Interviewer: A tyrosine sits in a loop between two helices, amid leucines, isoleucines and acidic side chains. That is our site on a phosphopantetheine-binding protein from the Burkholderia cepacia complex.

The target sequence is: QVREYEAPVGDTEQAIARIWAALLNIEQVGRHDNFFDLGGHSLLATQVTARIREAFEVEIPLNEIFRSQTLVKLAEAVVSIRLSNYDEQEILALTAELDSISEEELRKLIANEYDNSVDIE

The starting design, a three-helix minibinder of 78 residues, is: MKESARKIIRKILSFLTLLSEKPEQGKVDEDLAVAIKSFRSFIKRAVDDDDDDDDDDDAAFLVLSSIKFILRIFISSQ

Structure prediction before any mutation:
């Protein structure tokens, strides 16, 4: 059965879609596509975890590929694990470091960084 | 411009982008989504009001406050 294509949404879905496309030798991956329906299997799933480790610096257990079989669900799992890698002490340190940045420096940094990404809106 | 400050802001913006990609069900995830939307609104106001330096100080304060608020919500949800 042919599903309607829905493009990946967000950076994580798009990156995983490129990984699946390369490993499965297909041109496009929809966000609701199932890895195993597209021709995935256990050996390719192992390669998916390795590519995710390289791209996101995160360890995904192999059984996650079997539990999160669609692109969107795997991306949600990857995002969740990446967020859990943020140490509470590291986040608190970021908060304290923000207090040390002068308002003049912050204004310049945000204008430069945000202006580069504002064209999305 | 200090390179350490630029690295910190880049890391925070990257973290906020990651947060916006995974709103889970639940009140904490909804609070984060609202806070991120407010942060984007404050940034837009800061960019639009670039002609008046006195108002720029207030906009920068709102951006800083919103970032700190988001980080505190995330920490409390751990």
């Amino acid at each position: 059965q042919v599903r309607e294509y829905e493009a990946p949404v967000g950076d994580t879905e798009q990156a995983i879609a490129r990984i699946w496309a390369a490993l499965l030798n297909i041109e496009q991956v929809g966000r609701h596509d199932n890895f195993f329906d597209l021709g995935g299997h256990s050996l390719l799933a192992t390669q998916v975890t390795a590519r995710i480790r390289e791209a996101f610096e995160v360890e995904i257990p192999l059984n996650e590929i079997f539990r999160s079989q669609t692109l969107v669900k795997l991306a949600e799992a990857v995002v969740s694990i990446r967020l859990s890698n943020y140490d509470e002490q590291e986040i608190l340190a970021l908060t304290a470091e923000l207090d040390s940045i002068s308002e003049e420096e912050l204004r310049k940094l945000i204008a430069n960084e945000y202006d580069n990404s504002v064209d999305i809106e | 411009m200090k390179e350490s400050a630029r690295k910190i802001i880049r890391k925070i913006l990257s973290f906020l982008t990651l947060l916006s990609e995974k709103p889970e069900q639940g009140k904490v995830d909804e609070d984060l989504a609202v806070a991120i939307k407010s942060f984007r609104s404050f940034i837009k106001r800061a960019v639009d009001d670039d002609d008046d330096d006195d108002d720029d100080d207030d906009a920068a304060f709102l951006v800083l406050s919103s970032i700190k608020f988001i980080l505190r919500i995330f920490i409390s949800s751990q």

What kind of evidence are we discussing?

Designer: Every structure and binding outcome here is a computer prediction, with nothing measured.

Interviewer: The first step mutates the binder with K2R and K68F. What do those lysines touch?

Designer: Lys2 in helix 1 rests on target Glu105, while Lys68 in helix 3 touches target Leu98 and forms a salt bridge with Asp99. The pair is predicted to diminish binding greatly, leaving no reliable placement for the binder. Losing the salt bridge may contribute, but the mutations cannot be judged separately.

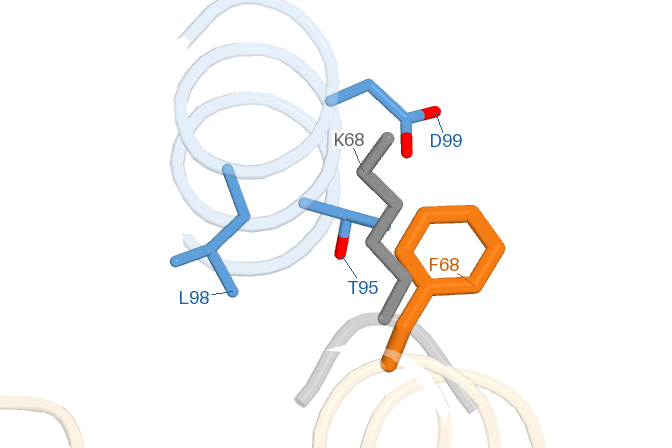
K68F is shown with the old side chain in gray, the new one in orange, and target Thr95, Leu98 and Asp99 in blue. Here and below, any dashes link polar atoms that lie close in one sampled model; the description keeps to bonds found in a majority of the models.

Interviewer: What about F15L with F74Y?

Designer: Phe15 in helix 1 lies against the target's loop tyrosine, Tyr86, and its Leu83 and Ile91. Phe74 in helix 3 also meets that isoleucine. Together the mutations are predicted to diminish binding, and the bound arrangement becomes uncertain. A smaller side chain and an added hydroxyl may disturb this hydrophobic cluster.

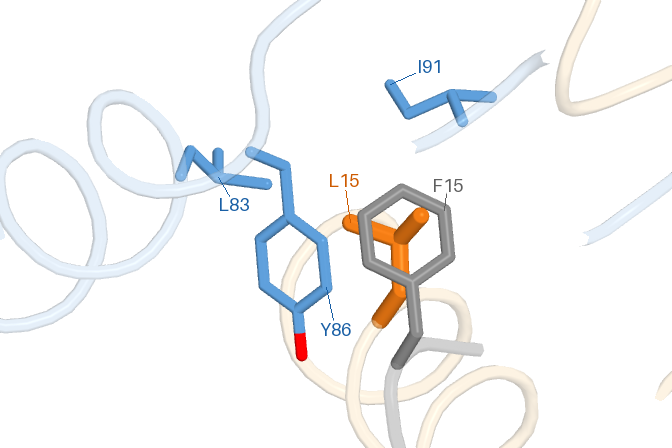
F15L is shown beside target Leu83, Tyr86 and Ile91.

Interviewer: And K11R with E21S?

Designer: In helix 1, Lys11 touches target Leu94, while Glu21 meets target Val79 and hydrogen-bonds to Thr12 and the Asp11 backbone. Predicted binding is sharply diminished, with no dependable complex to inspect. Serine may be too short for those bonds, though the arginine could also matter.

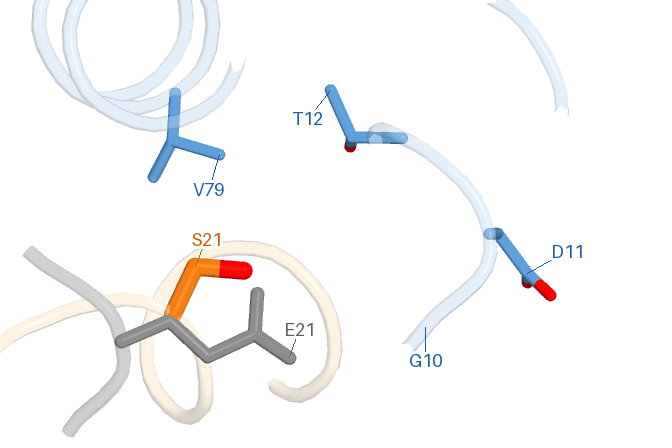
E21S appears with target Gly10, Asp11, Thr12 and Val79.

Interviewer: What does I43K do alone?

Designer: Ile43 in helix 2 sits against target Ile110 and Tyr114. Lysine is predicted to diminish binding, so the starting design remains the running best. No trustworthy structure emerges, but charge on a hydrophobic patch may be costly in this background.

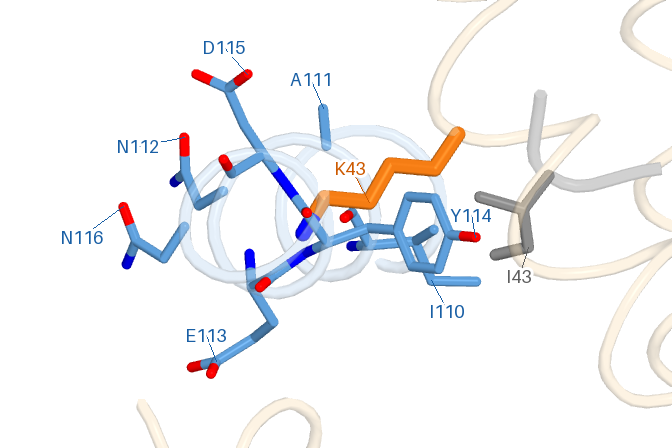
I43K is laid onto the earlier design's pose, near target Ile110 and Tyr114.

Interviewer: Where do E24K and Q25N act?

Designer: In the binder loop after helix 1, where neither original residue keeps a target contact. The pair is predicted to boost binding, and both enter the running best. The new residues make no lasting contact either, so contacts don't explain the gain. Replacing negative charge with positive might suit this acidic target.

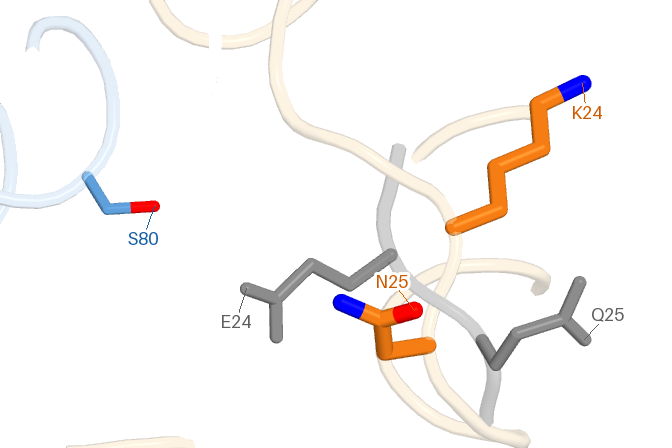
E24K and Q25N are shown with target Ser80.

Interviewer: How do L19V and E21N fare?

Designer: Leu19 in helix 1 touches target Leu83, and the binder's Glu21 bonds to target Asp11 and Thr12. This combination is predicted to diminish binding. Val19 only grazes target Leu83, while Asn21 keeps target Val79 but loses the hydrogen bonds. The binder's Ile9 also leaves target Ile110. Both replacements are shorter, suggesting a problem of reach.

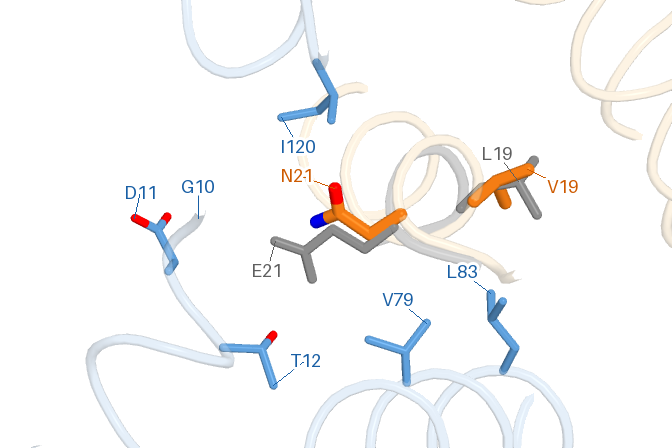
E21N and L19V appear near target Asp11, Thr12, Val79 and Leu83.

Interviewer: What happens with L64K?

Designer: Leu64 in helix 3 nestles against target Leu98 and Leu106. Lysine is predicted to boost binding and is carried forward. It keeps both contacts and adds a hydrogen bond to the target's Ile101 backbone, although the binder's Ile9 loses target Ile110. Its long carbon chain probably stands in for leucine while its amino group reaches a backbone carbonyl.

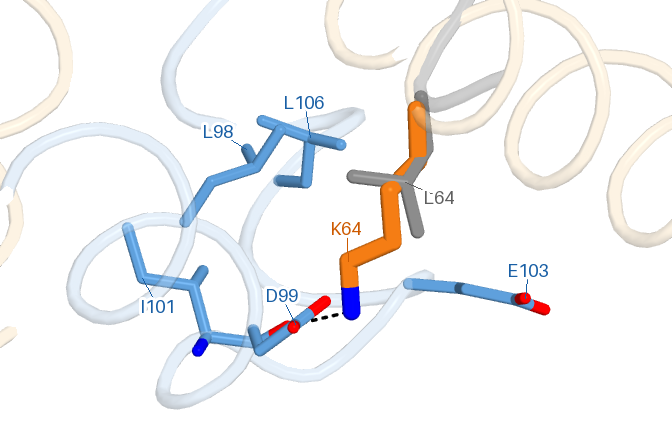
L64K is shown among target Leu98, Asp99, Ile101, Glu103 and Leu106.

Interviewer: And I43K on this running best?

Designer: Ile43 still meets target Ile110 and Tyr114. This time predicted binding is essentially unchanged, and isoleucine stays. Lysine retains both contacts, presumably through its carbon chain, and the binder's Lys64 now touches target Asp99. The cost of a mutation can evidently depend on the rest of the binder.

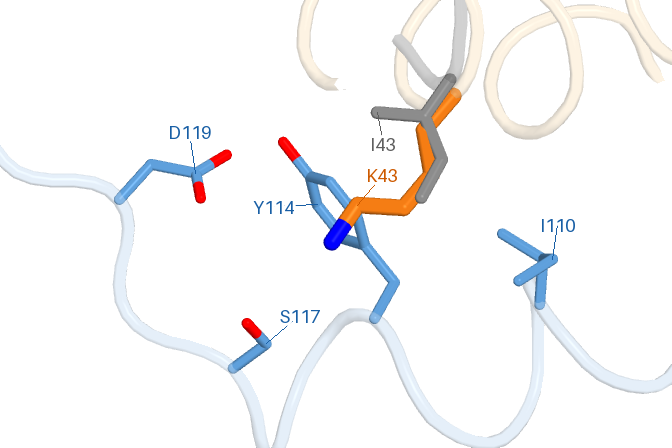
I43K appears with target Ile110, Tyr114, Ser117 and Asp119.

Interviewer: What about D56S?

Designer: Asp56 in helix 3 only brushes target Arg107. Serine is predicted to leave binding about level and is not kept. It hydrogen-bonds to that arginine, while the binder's Arg40 loses its bond to the target's Ile120 backbone, so the changes may offset each other.

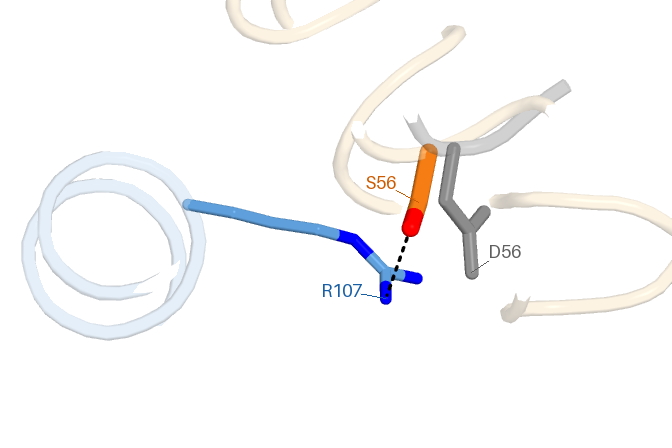
D56S is shown beside target Arg107.

Interviewer: What does E21Q change?

Designer: Glu21 bonds to target Asp11 and Thr12, despite sharing the aspartate's negative charge. Glutamine makes little difference to predicted binding, so glutamate remains. It keeps the bonds to target Thr12 and contact with Val79, shedding both the Asp11 bond and the repulsion. The binder's Arg40 again loses its backbone bond. Set beside serine and asparagine, this suggests length matters more than charge.

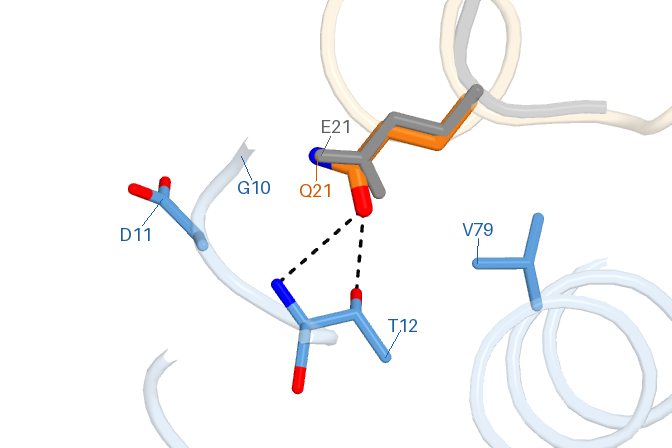
E21Q appears beside target Gly10, Asp11, Thr12 and Val79.

Interviewer: Suppose K11R comes with F74L?

Designer: Lys11 touches target Leu94, and Phe74 now spans target Leu83, Tyr86 and Ile91. The prediction is diminished binding. Arg11 forms a salt bridge with target Glu97, but Leu74 holds only target Ile91, which the binder's Phe15 loses. Thinner packing here may outweigh contacts gained elsewhere, though neither mutation is isolated.

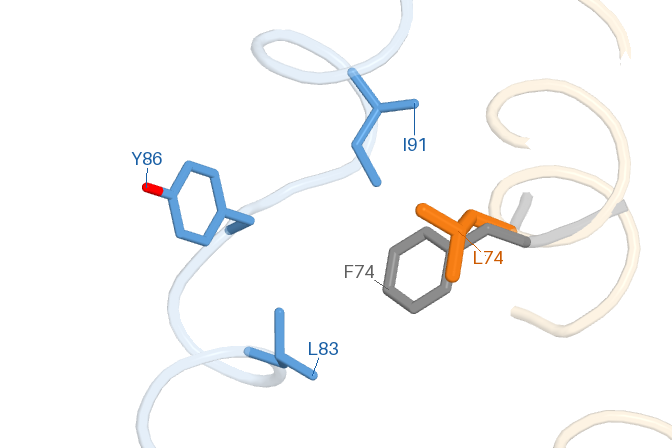
F74L is shown with target Leu83, Tyr86 and Ile91.

Interviewer: And K22L with K64L?

Designer: Lys22, in a binder loop, touches target Leu83, and Lys64 bonds to the target's Ile101 backbone. These mutations are predicted to diminish binding severely. Leu22 adds target Val79, while Leu64 keeps its leucine neighbors but cannot make the bond. The binder's Arg40 loses its bond too. Undoing L64K probably explains part of the drop, and K22L may add to it.

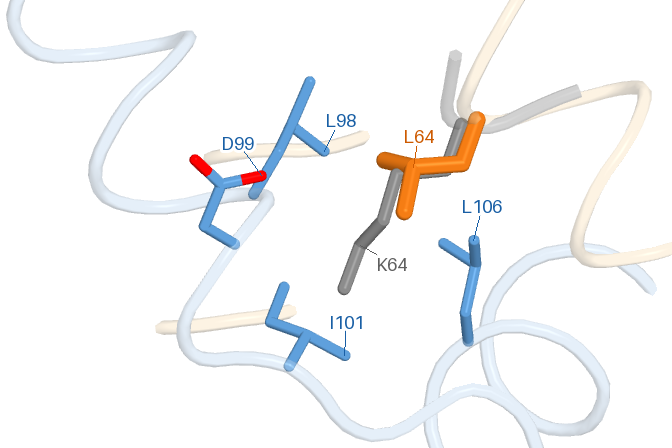
K64L appears among target Leu98, Asp99, Ile101 and Leu106.

Interviewer: What of F61M with K64E?

Designer: Phe61 in helix 3 rests on target Glu103, near where Lys64 makes its backbone bond. Binding is predicted to diminish. Met61 keeps the contact, and Glu64 still meets target Leu98 and Leu106. But glutamate loses the bond and brings negative charge near target Asp99 and Glu103, making repulsion a plausible contributor.

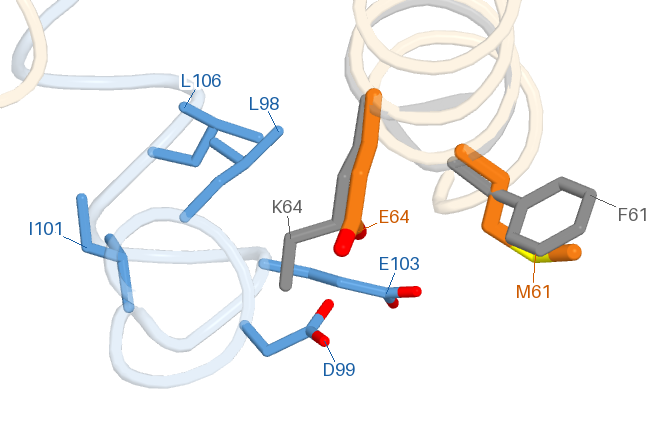
K64E and F61M are shown near target Leu98, Asp99, Glu103 and Leu106.

Interviewer: How about I8K and R40D?

Designer: Ile8 in helix 1 touches target Glu97 and Ile101. Arg40 in helix 2 lies on target Ile120 and Glu121, bonding to the former's backbone. Predicted binding holds roughly steady, and neither mutation is kept. Lys8 retains target Glu97 and hydrogen-bonds to Ser100, while Asp40 disengages and helix 1 loses packing on target Ile101 and Glu113. The new bond may partly compensate.

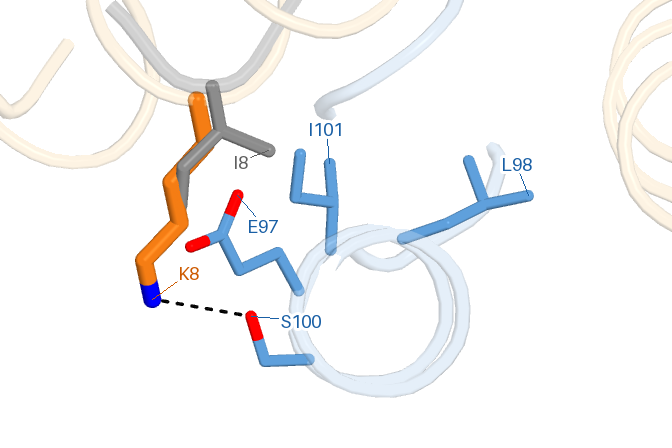
I8K appears with target Glu97, Leu98, Ser100 and Ile101.

Interviewer: What follows from I12P and I43Q?

Designer: Ile12 in helix 1 sits against target Leu94 and Leu98, and Ile43 against target Ile110 and Tyr114. The pair is predicted to diminish binding by a wide margin. Pro12 keeps only target Leu94, Gln43 scarcely reaches target Ile110, and the binder's Ala5 and Ile9 leave target Ile101. Proline lacks the backbone hydrogen a helix needs, so it may distort helix 1, though glutamine could share responsibility.

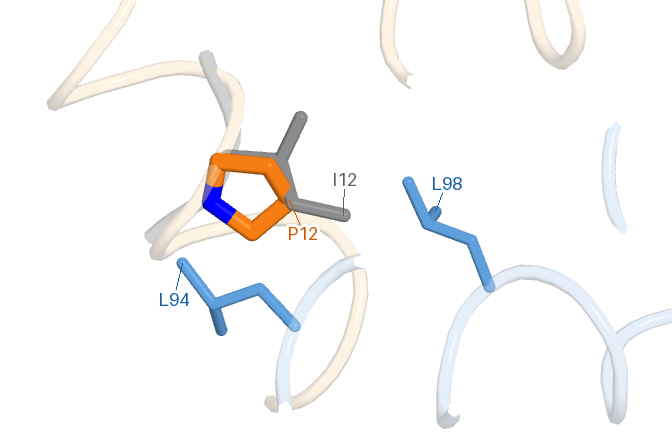
I12P is shown beside target Leu94 and Leu98.

Interviewer: And V47M?

Designer: Val47 in helix 2 touches target Ala111. Methionine is predicted neither to boost nor to diminish binding appreciably, so valine stays. It contacts target Asn116 instead, perhaps exchanging one peripheral contact for another.

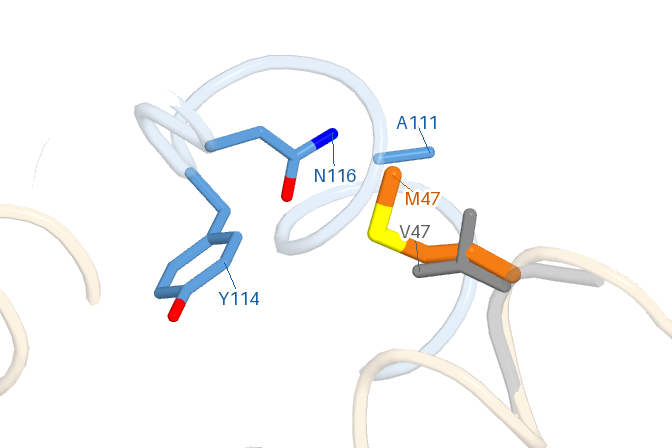
V47M appears near target Ala111, Tyr114 and Asn116.

Interviewer: What does R6E do?

Designer: Arg6 in helix 1 leans on target Leu109. Reversing its charge leaves predicted binding much the same, and the running best stands. Glu6 keeps that contact despite lying near target Glu113. The binder's Lys64 gains a bond to the target's Asp99 backbone, which might balance the repulsion.

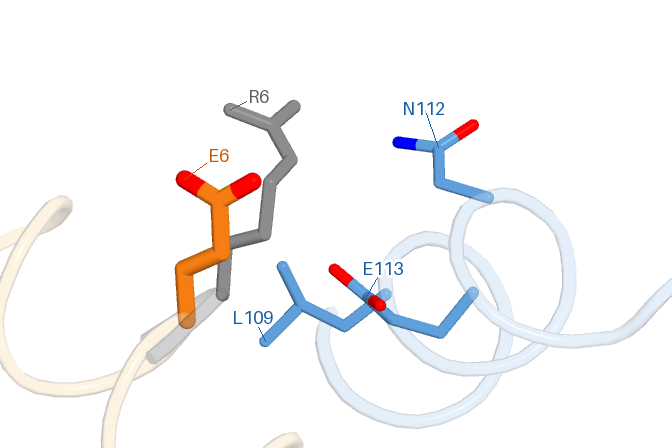
R6E is shown with target Leu109, Asn112 and Glu113.

Interviewer: What about R40K?

Designer: Arg40 contacts Ile120 and Glu121 on the target's tail. No real change in binding is predicted, and arginine remains. Lys40 shifts to target Val118 without the backbone bond. Several steps lose that bond at no apparent cost, so it probably contributes little.

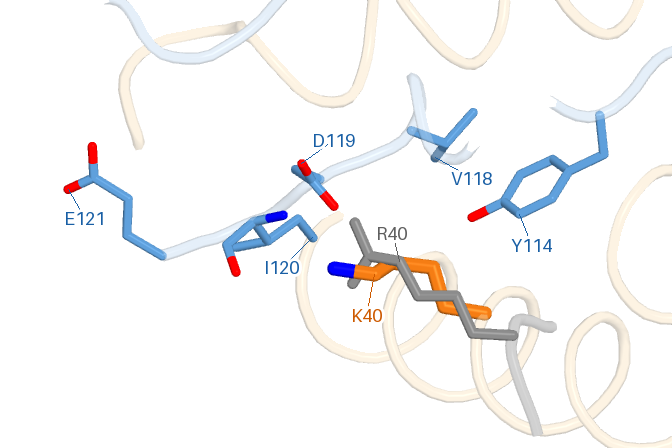
R40K appears with target Val118, Asp119, Ile120 and Glu121.

Interviewer: And F15I with D51G?

Designer: Phe15 touches target Leu83, Tyr86 and Ile91, while Asp51, in a binder loop, has no stable target partner. The pair is predicted to boost binding, and both are kept. Ile15 retains only target Tyr86 and Gly51 stays uninvolved, but the binder's Lys11 gains target Tyr86 and a salt bridge with Glu90. Isoleucine may make room for that lysine, or removing an acid may suit the target. The credit cannot be divided.

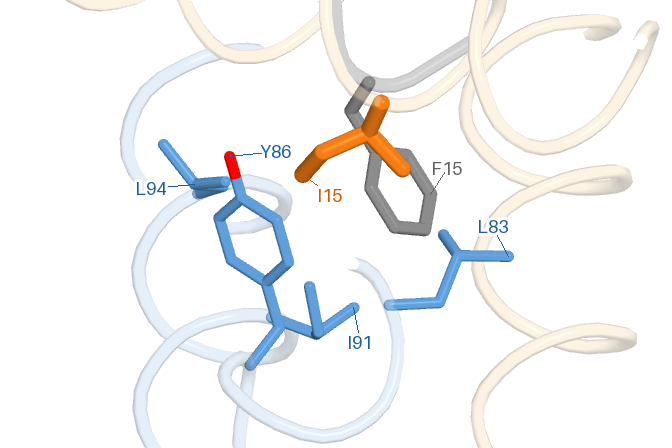
F15I is shown among target Leu83, Tyr86, Ile91 and Leu94.

Interviewer: Which design is best overall?

Designer: The one carrying F15I, E24K, Q25N, D51G and L64K. Together they are predicted to boost binding greatly over the start, with a confidently modelled interface.

Its sequence is: MKESARKIIRKILSILTLLSEKPKNGKVDEDLAVAIKSFRSFIKRAVDDDGDDDDDDDAAFLVKSSIKFILRIFISSQ

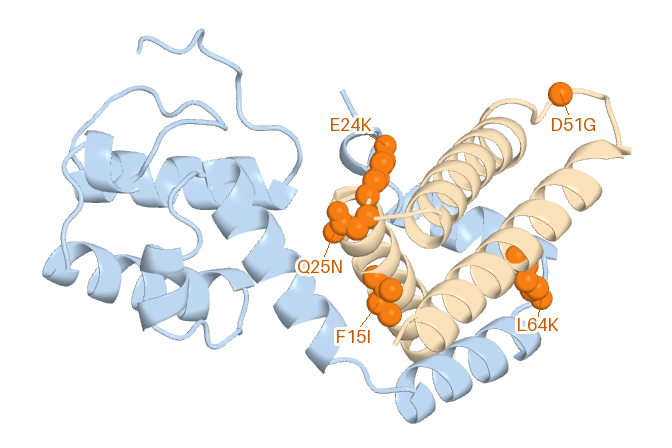
The final complex shows the target in pale blue and the binder in pale orange, with side chains that differ from the start as orange spheres.

Interviewer: So what does this target want from a binder?

Designer: The predictions favor a hydrophobic face on helices 1 and 3. The binder's Ile9, Ile12, Leu18, Leu19, Ile67, Leu71 and Ile75 cover the target's exposed leucines and isoleucines, though most are never varied. Around target Tyr86, the favored design has Phe74 and Ile15, but leucine at either position appears only in pairs predicted to bind less well.

They also favor long polar side chains alongside that face. The binder's Lys64 is the clearest case, combining packing with a bond to the target's Ile101 backbone. Lys11 and Lys68 pair with target Glu90 and Asp99, and glutamate or glutamine at binder position 21 reaches target Thr12. Less acidic binder loops may help, while positions 6, 8, 40, 47 and 56 tolerate the changes seen, and isoleucine is the safer choice at 43.

Largely on evidence from paired mutations, the predictions argue against proline in helix 1, shorter side chains at binder positions 19 and 21, an acid at 64, and giving up the salt bridge at 68.